# Mutating a minibinder against a Neomegalonema DUF3168 protein

Target, a DUF3168 domain-containing protein from Neomegalonema: MTAALSWPLHRAIFARLSSFPALTSALGGPGRIFDAPPHADRPGAPRPPYLVMGDETTEVWDAQGHSGALHRLSFEIWSRGRGFSEAKSILSALCDALDDPPLILARGRLIHLRFESSETQREEQGETRRIRAVFSARVEDDES

Starting binder, 70 residues: MPSRRGRREEALAAQLREPLEGLQESYRRSGEDDARENAIDILRELARLYPDQPAFVADVRRAIEALRAE

The predicted pose of the binder on its target:
Amino acid sequence: MTAALSWPLHRAIFARLSSFPALTSALGGPGRIFDAPPHADRPGAPRPPYLVMGDETTEVWDAQGHSGALHRLSFEIWSRGRGFSEAKSILSALCDALDDPPLILARGRLIHLRFESSETQREEQGETRRIRAVFSARVEDDES
Amino acid sequence: MPSRRGRREEALAAQLREPLEGLQESYRRSGEDDARENAIDILRELARLYPDQPAFVADVRRAIEALRAE
Repeated sequence: MTAALSWPLHRAIFARLSSFPALTSALGGPGRIFDAPPHADRPGAPRPPYLVMGDETTEVWDAQGHSGALHRLSFEIWSRGRGFSEAKSILSALCDALDDPPLILARGRLIHLRFESSETQREEQGETRRIRAVFSARVEDDES
Repeated sequence: MPSRRGRREEALAAQLREPLEGLQESYRRSGEDDARENAIDILRELARLYPDQPAFVADVRRAIEALRAE
């Protein structure tokens, strides 16, 4: 089941990020992690900084005797602080949150979770900083 | 009788207990109506992560009710 672990992986990551004190502190408090961009046209829409769980791609990764997949997961860090110091400190905390201890999935097993790349951009005519970070997760299904 | 998957889900949902408490405290510190409505929306999204965990869903509903009473 190549894509069957996408939801278990997503839920485990969200729980880890929401409960990692260094990350929630870097974001300025709880409730700043979203799995869809906040609605900008809504009164009370959250202001940066915040973290959005972004796009995912999934590829089959079968090894001899193992059914698995490779997931590429993007995260977007949004910041309105001067310069990139706020956004980069959030990136550091995101990396720490996903590094240790290894995630436990409700279904399946996480083999690897690695930082792959990041890219910084200025948005809204320089008022907003955005960092897109990509991680790769190799998973194996353990359903019997 | 909880399965292995059910027990793992329970443990994952339990990690969110402290974040739920922190969200309520953050709103109380702010006191703004917009912050309260945003916190309620976040709590509703959290309930969708583990809908089959009744203790977690009850905790989220209780947090929403507490925010609305203020």

The binder initially presents two helices to the target. Helix 1 runs from the target's loop around Ala106 across a helical surface bearing Arg11, Ala15 and Ser19, while helix 2 meets target Trp7, Phe14 and Gly31. All structures and effects on binding are computed, and none has been tested experimentally. Each step mutates the working design, the best binder so far.

## Glutamate 9 to aspartate

Binder Glu9, in helix 1, forms a salt bridge with target Arg11 and packs against Ala106. Shortening it to aspartate should make binding much weaker. No reliable pose emerges. The charge is unchanged, so lost reach or aspartate's poorer fit in helices may be responsible.

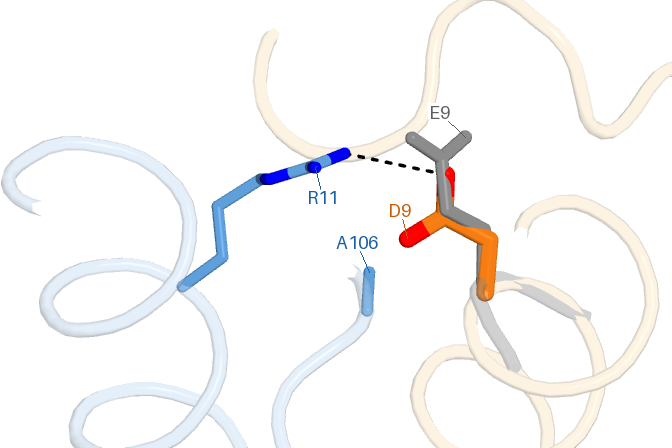
Glutamate 9 to aspartate near target Arg11 and Ala106, with the old side chain gray, the new one orange and target residues blue. Here and below, any dashes link polar atoms that lie close in one sampled model; only those that persist from model to model count as bonds in the text.

## Tyrosine 50 to aspartate

Binder Tyr50, in the loop after helix 2, lies against target Arg11 and hydrogen-bonds to its backbone. Aspartate here is a probable large impairment, and the complex becomes uncertain. A short acid likely replaces neither the ring's surface nor its hydroxyl donor.

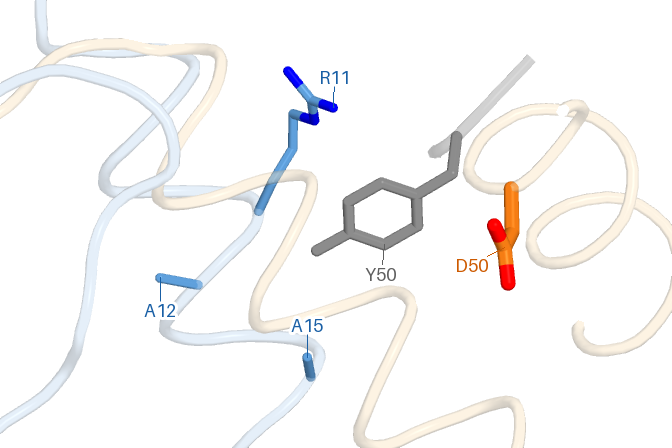
Tyrosine 50 to aspartate, overlaid on the earlier pose with target Arg11, Ala12 and Ala15.

## Asparagine 38 to threonine and leucine 49 to isoleucine

In binder helix 2, Asn38 grazes target Gly44 and Pro46, while Leu49 packs against Trp7 and Phe14 and makes a backbone hydrogen bond to Arg11. The variant's predicted affinity decreases, and its placement is unresolved. Both new residues branch near the backbone, which may strain the helix, but their effects cannot be separated.

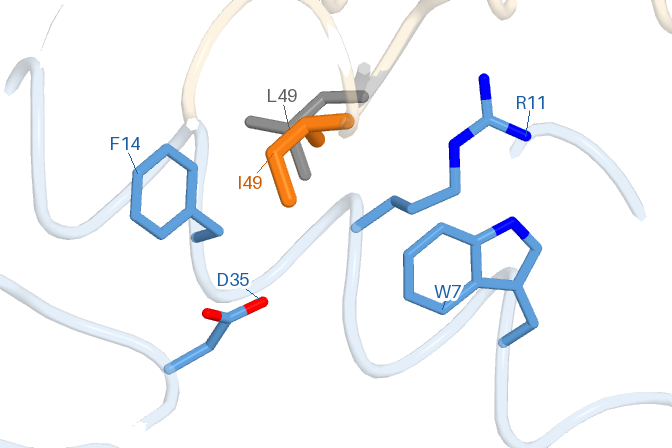
Leucine 49 to isoleucine near target Trp7, Arg11 and Phe14.

## Leucine 46 to alanine

Binder Leu46, in helix 2, rests on target Phe14. Substituting alanine should make binding tighter, and the mutation enters the working design. Ala46 has no steady target contact, but binder Leu16 now reaches Phe14 and binder Gln15 meets target Ala15. Removing bulk may let helix 1 settle closer.

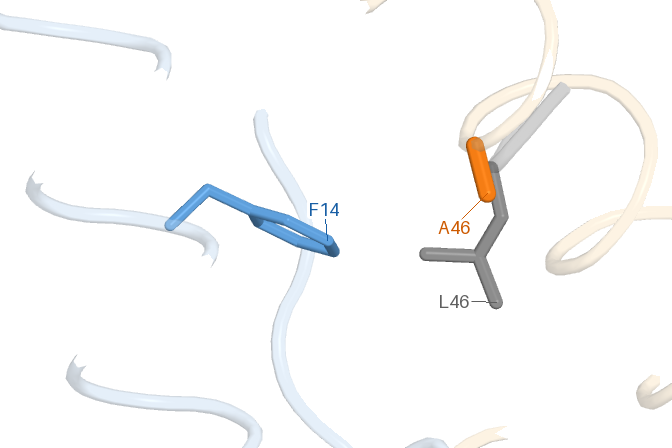
Leucine 46 to alanine beside target Phe14.

## Asparagine 38 to arginine and isoleucine 42 to glutamate

Binder Asn38 brushes target Gly31, Phe34, Gly44 and Pro46, and Ile42, a turn further along helix 2, packs against Gly31 and Phe34. The pair is a probable severe impairment, leaving no dependable pose. Burying charge against these uncharged residues could be costly, though either mutation may be responsible.

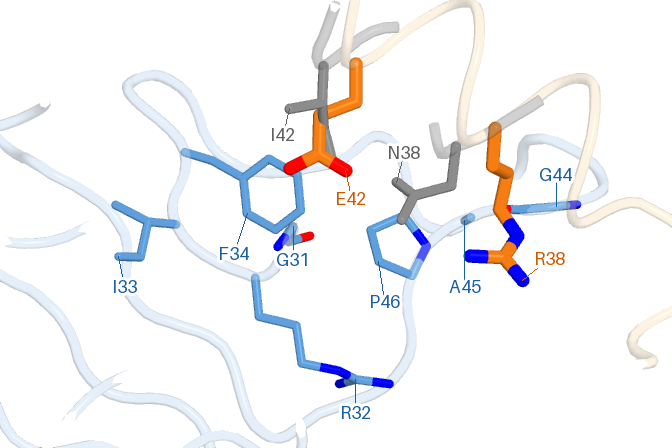
Asparagine 38 to arginine and isoleucine 42 to glutamate, overlaid on the earlier pose with target Gly31, Phe34, Gly44 and Pro46.

## Arginine 8 to lysine

Binder Arg8, in helix 1, forms a salt bridge with target Asp142, hydrogen-bonds to the Leu105 backbone and touches Ala106. With lysine, computed affinity falls sharply and docking is uncertain. Positive charge alone appears insufficient, perhaps because arginine's longer, forked side chain can donate hydrogen bonds in several directions.

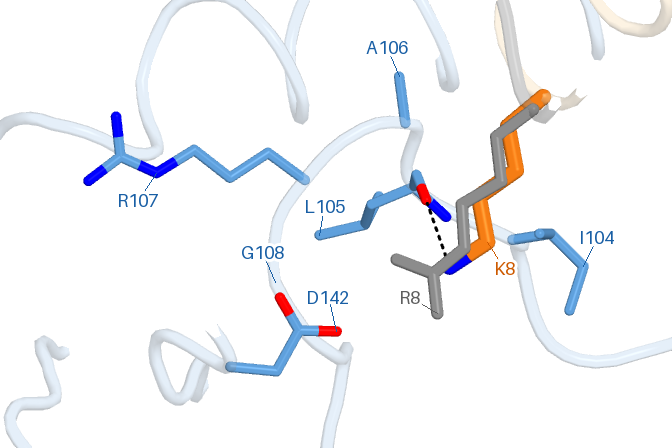
Arginine 8 to lysine near target Leu105, Ala106 and Asp142.

## Arginine 8 to tyrosine and leucine 23 to alanine

Binder Arg8 links target Asp142 and the Leu105 backbone, while Leu23, further along helix 1, covers target Pro30. These mutations together should weaken binding greatly. The model finds no convincing arrangement. Tyrosine cannot form the salt bridge and alanine offers less nonpolar surface, so either could contribute.

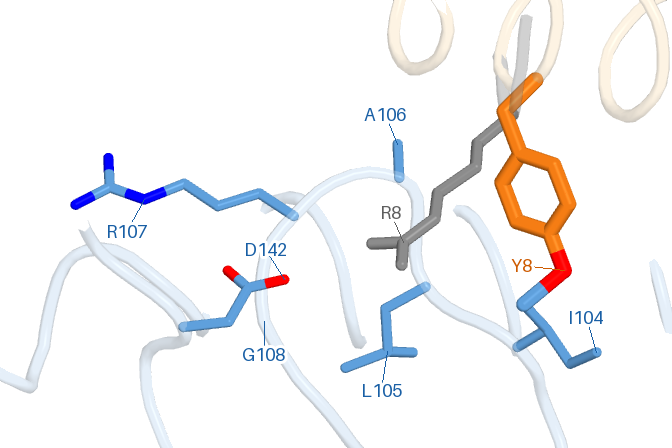
Arginine 8 to tyrosine near target Leu105, Ala106 and Asp142.

## Aspartate 41 to asparagine

Binder Asp41, in helix 2, forms a salt bridge with target Arg42. Asparagine is a probable major setback, with no settled pose. Because the two side chains have nearly the same shape, the charge likely matters in this design.

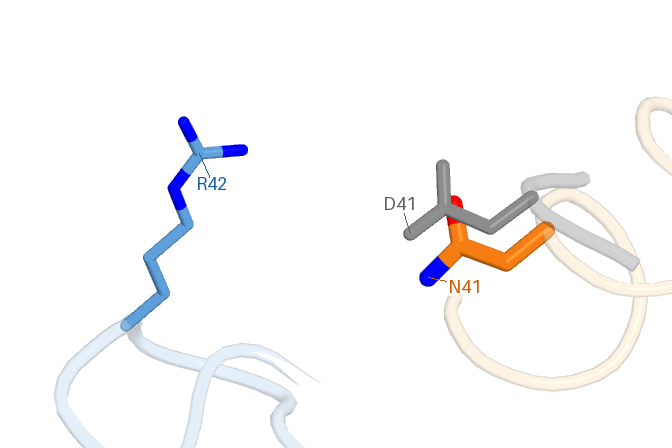
Aspartate 41 to asparagine beside target Arg42.

## Leucine 23 to glutamate and leucine 49 to arginine

Binder Leu23 contacts target Pro30, and binder Leu49 sits against Trp7, Arg11 and Phe14. The variant's modeled affinity is far below the working design's, and its position is ill defined. Both mutations put charge into nonpolar contacts, and the new arginine may also repel target Arg11.

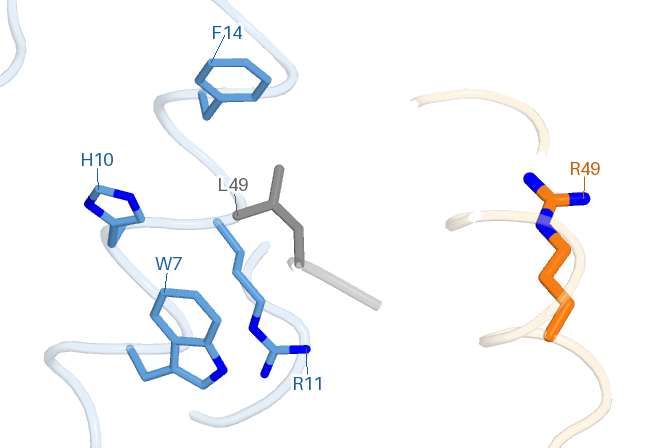
Leucine 49 to arginine, overlaid on the earlier pose with target Trp7, Arg11 and Phe14.

## Glutamate 9 to aspartate and leucine 16 to glutamate

In binder helix 1, Glu9 pairs with target Arg11 and touches Ala106, while Leu16 packs against Phe14 and Ala15. Adding both mutations should make binding much weaker. No trustworthy complex results. Burying an acid at position 16 is plausibly unfavorable, but Asp9 alone was already damaging and could explain the result.

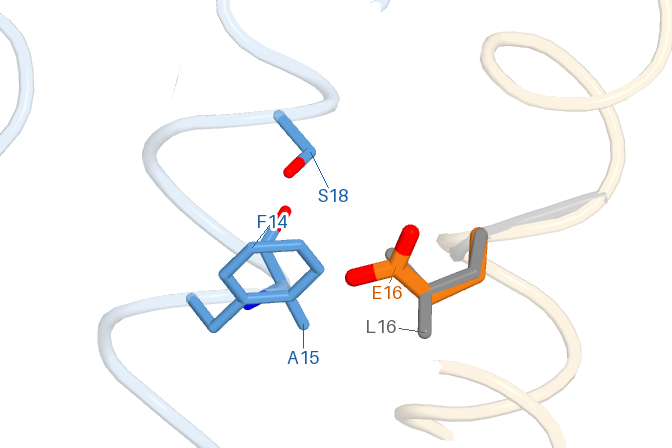
Leucine 16 to glutamate, overlaid on the earlier pose with target Phe14, Ala15 and Ser18.

## Proline 19 to alanine

Binder Pro19 lies within helix 1, against target Ser18 and Ser19. Alanine is a probable large improvement and is carried forward.

The pose shifts, leaving Ala19 only lightly touching target Ala15 and Ser19. Binder Ala11 and Gln15 now pack against target Ile104, and Gln15 hydrogen-bonds to its backbone. Binder Arg5 leaves the like-charged target Arg107, while Arg8 loses its bond to Leu105. Proline lacks the amide hydrogen that a regular helix needs, so replacing it may allow helix 1 to seat differently.

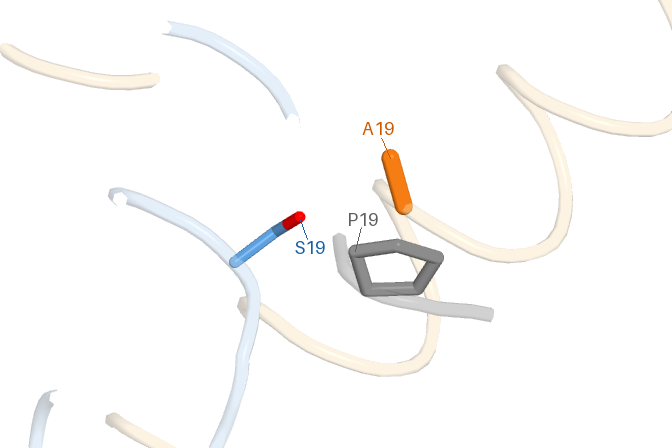
Proline 19 to alanine beside target Ser19, with the old binder overlaid on the new pose.

## Glycine 22 to arginine

Binder Gly22, in helix 1, skims target Ser19 and Pro21. Predicted affinity drops steeply with arginine.

In a shifted pose, Arg22 forms a salt bridge with target Asp100 and packs against Pro101 and Pro102. Binder Arg8 exchanges target Asp142 for Glu143, and binder Glu25 and Ser26 lose target Pro21 and Thr24, respectively. The bulky side chain seems to gain its salt bridge by displacing the helix.

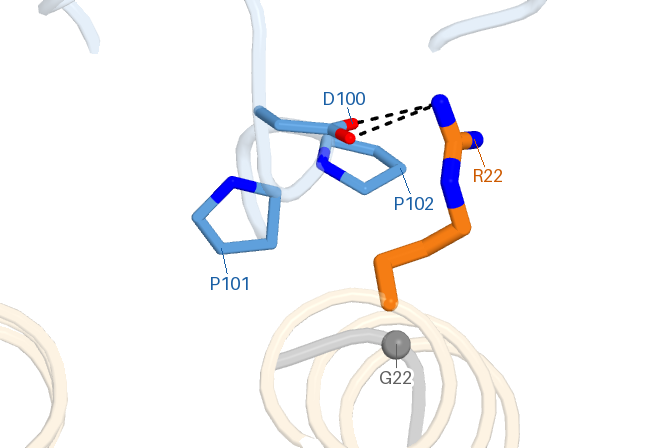
Glycine 22 to arginine near target Asp100, Pro101 and Pro102, with the old binder overlaid on the new pose.

## Alanine 11 to proline and glutamate 45 to aspartate

Binder Ala11 touches target Ile104, and Glu45, in helix 2, lies against target Phe14. Together the mutations should loosen binding considerably. The pose becomes indeterminate. Proline may disrupt helix 1 and aspartate may fall short of Phe14, but neither is tested alone.

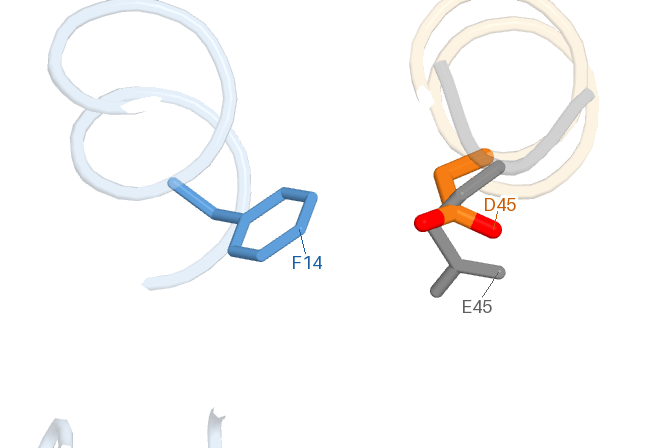
Glutamate 45 to aspartate, overlaid on the earlier pose with target Phe14.

## Isoleucine 42 to threonine and leucine 49 to phenylalanine

Binder Ile42 packs against target Pro30 and Gly31, while Leu49 contacts Trp7, Arg11 and Phe14. The pair is a probable improvement, and both join the working design.

Thr42 hydrogen-bonds to the target Gly31 backbone, and Phe49 retains leucine's partners and backbone hydrogen bond. Binder Ala39 gains target Pro30, although binder Glu45 approaches the like-charged target Asp35 and binder Arg29 loses a hydrogen bond to target Ser25. A small hydroxyl donor may suit the exposed loop backbone, and a ring the aromatic patch, but the credit cannot be divided.

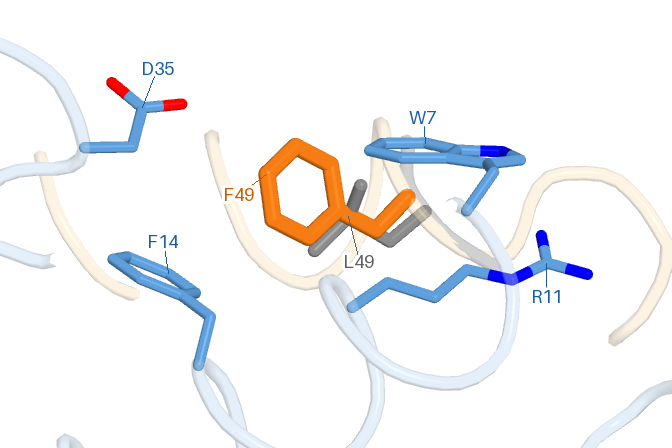
Leucine 49 to phenylalanine near target Trp7, Arg11 and Phe14.

## Glutamine 15 to valine and glutamate 25 to phenylalanine

In binder helix 1, Gln15 packs against target Ile104 and bonds to its backbone, while Glu25 touches target Pro21. The variant's expected affinity is greatly reduced, with no credible pose. Valine cannot supply the side-chain hydrogen bond, though the bulk of Phe25 could also interfere.

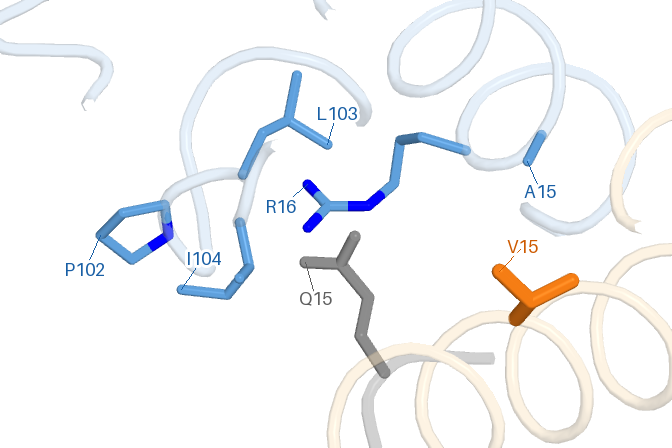
Glutamine 15 to valine, overlaid on the earlier pose with target Ala15, Arg16 and Ile104.

## Arginine 8 to glutamine and glutamate 45 to threonine

Binder Arg8 pairs with target Asp142, and binder Glu45 lies against Phe14 near Asp35. These substitutions should make binding far weaker.

The binder shifts, with Gln8 touching target Ala106 and Thr45 keeping Phe14. Binder Glu9 regains target Arg11, but binder Arg5 again approaches target Arg107, and binder Ala11 and Gln15 lose Ile104. Losing the Asp142 salt bridge may release helix 1, consistent with the other position 8 variants, though Thr45 could contribute.

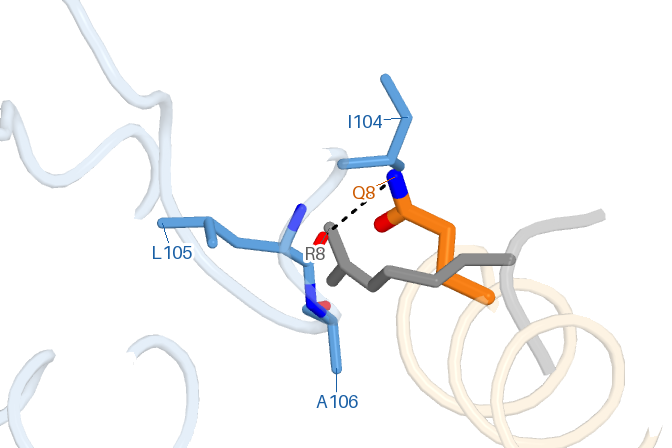
Arginine 8 to glutamine near target Ile104, Leu105 and Ala106, with the old binder overlaid on the new pose.

## What the predictions favor

The best design combines proline 19 to alanine, isoleucine 42 to threonine, leucine 46 to alanine and leucine 49 to phenylalanine. Its modeled interface is confident, and it is predicted to bind far better than the starting binder.

Final binder: MPSRRGRREEALAAQLREALEGLQESYRRSGEDDARENAIDTLREAARFYPDQPAFVADVRRAIEALRAE

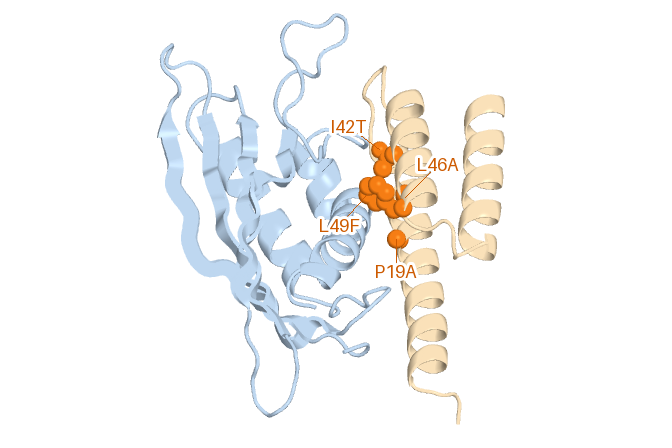
The final complex, with the target pale blue, the binder pale orange and side chains that differ from the start as orange spheres.

Along binder helix 1, the predictions favor arginine at 8 for target Asp142, nonpolar Ala11 and Leu12 against target Ile104 and Ala106, and glutamine at 15 for the Ile104 backbone. Positions 19 and 22 do best small, with alanine and glycine.

Along helix 2, compact binder Ala35, Asn38, Ala39 and Thr42 fit the target's Pro30 and Gly31, with Asn38 and Thr42 bonding to the backbone. Alanine is preferred to leucine at 46. Binder Phe49 covers target Trp7, Arg11 and Phe14, and Tyr50 adds packing on Arg11 and a bond to the Ala12 backbone. The support for Thr42 and Phe49 applies to them as a pair.

The models disfavor proline within helix 1, arginine at 22 and, on evidence from paired mutations, new charges in nonpolar contacts. Even conservative replacements of binder Arg8, Glu9 and Asp41 fare poorly in the earlier designs, although the last two are not among the final interface contacts.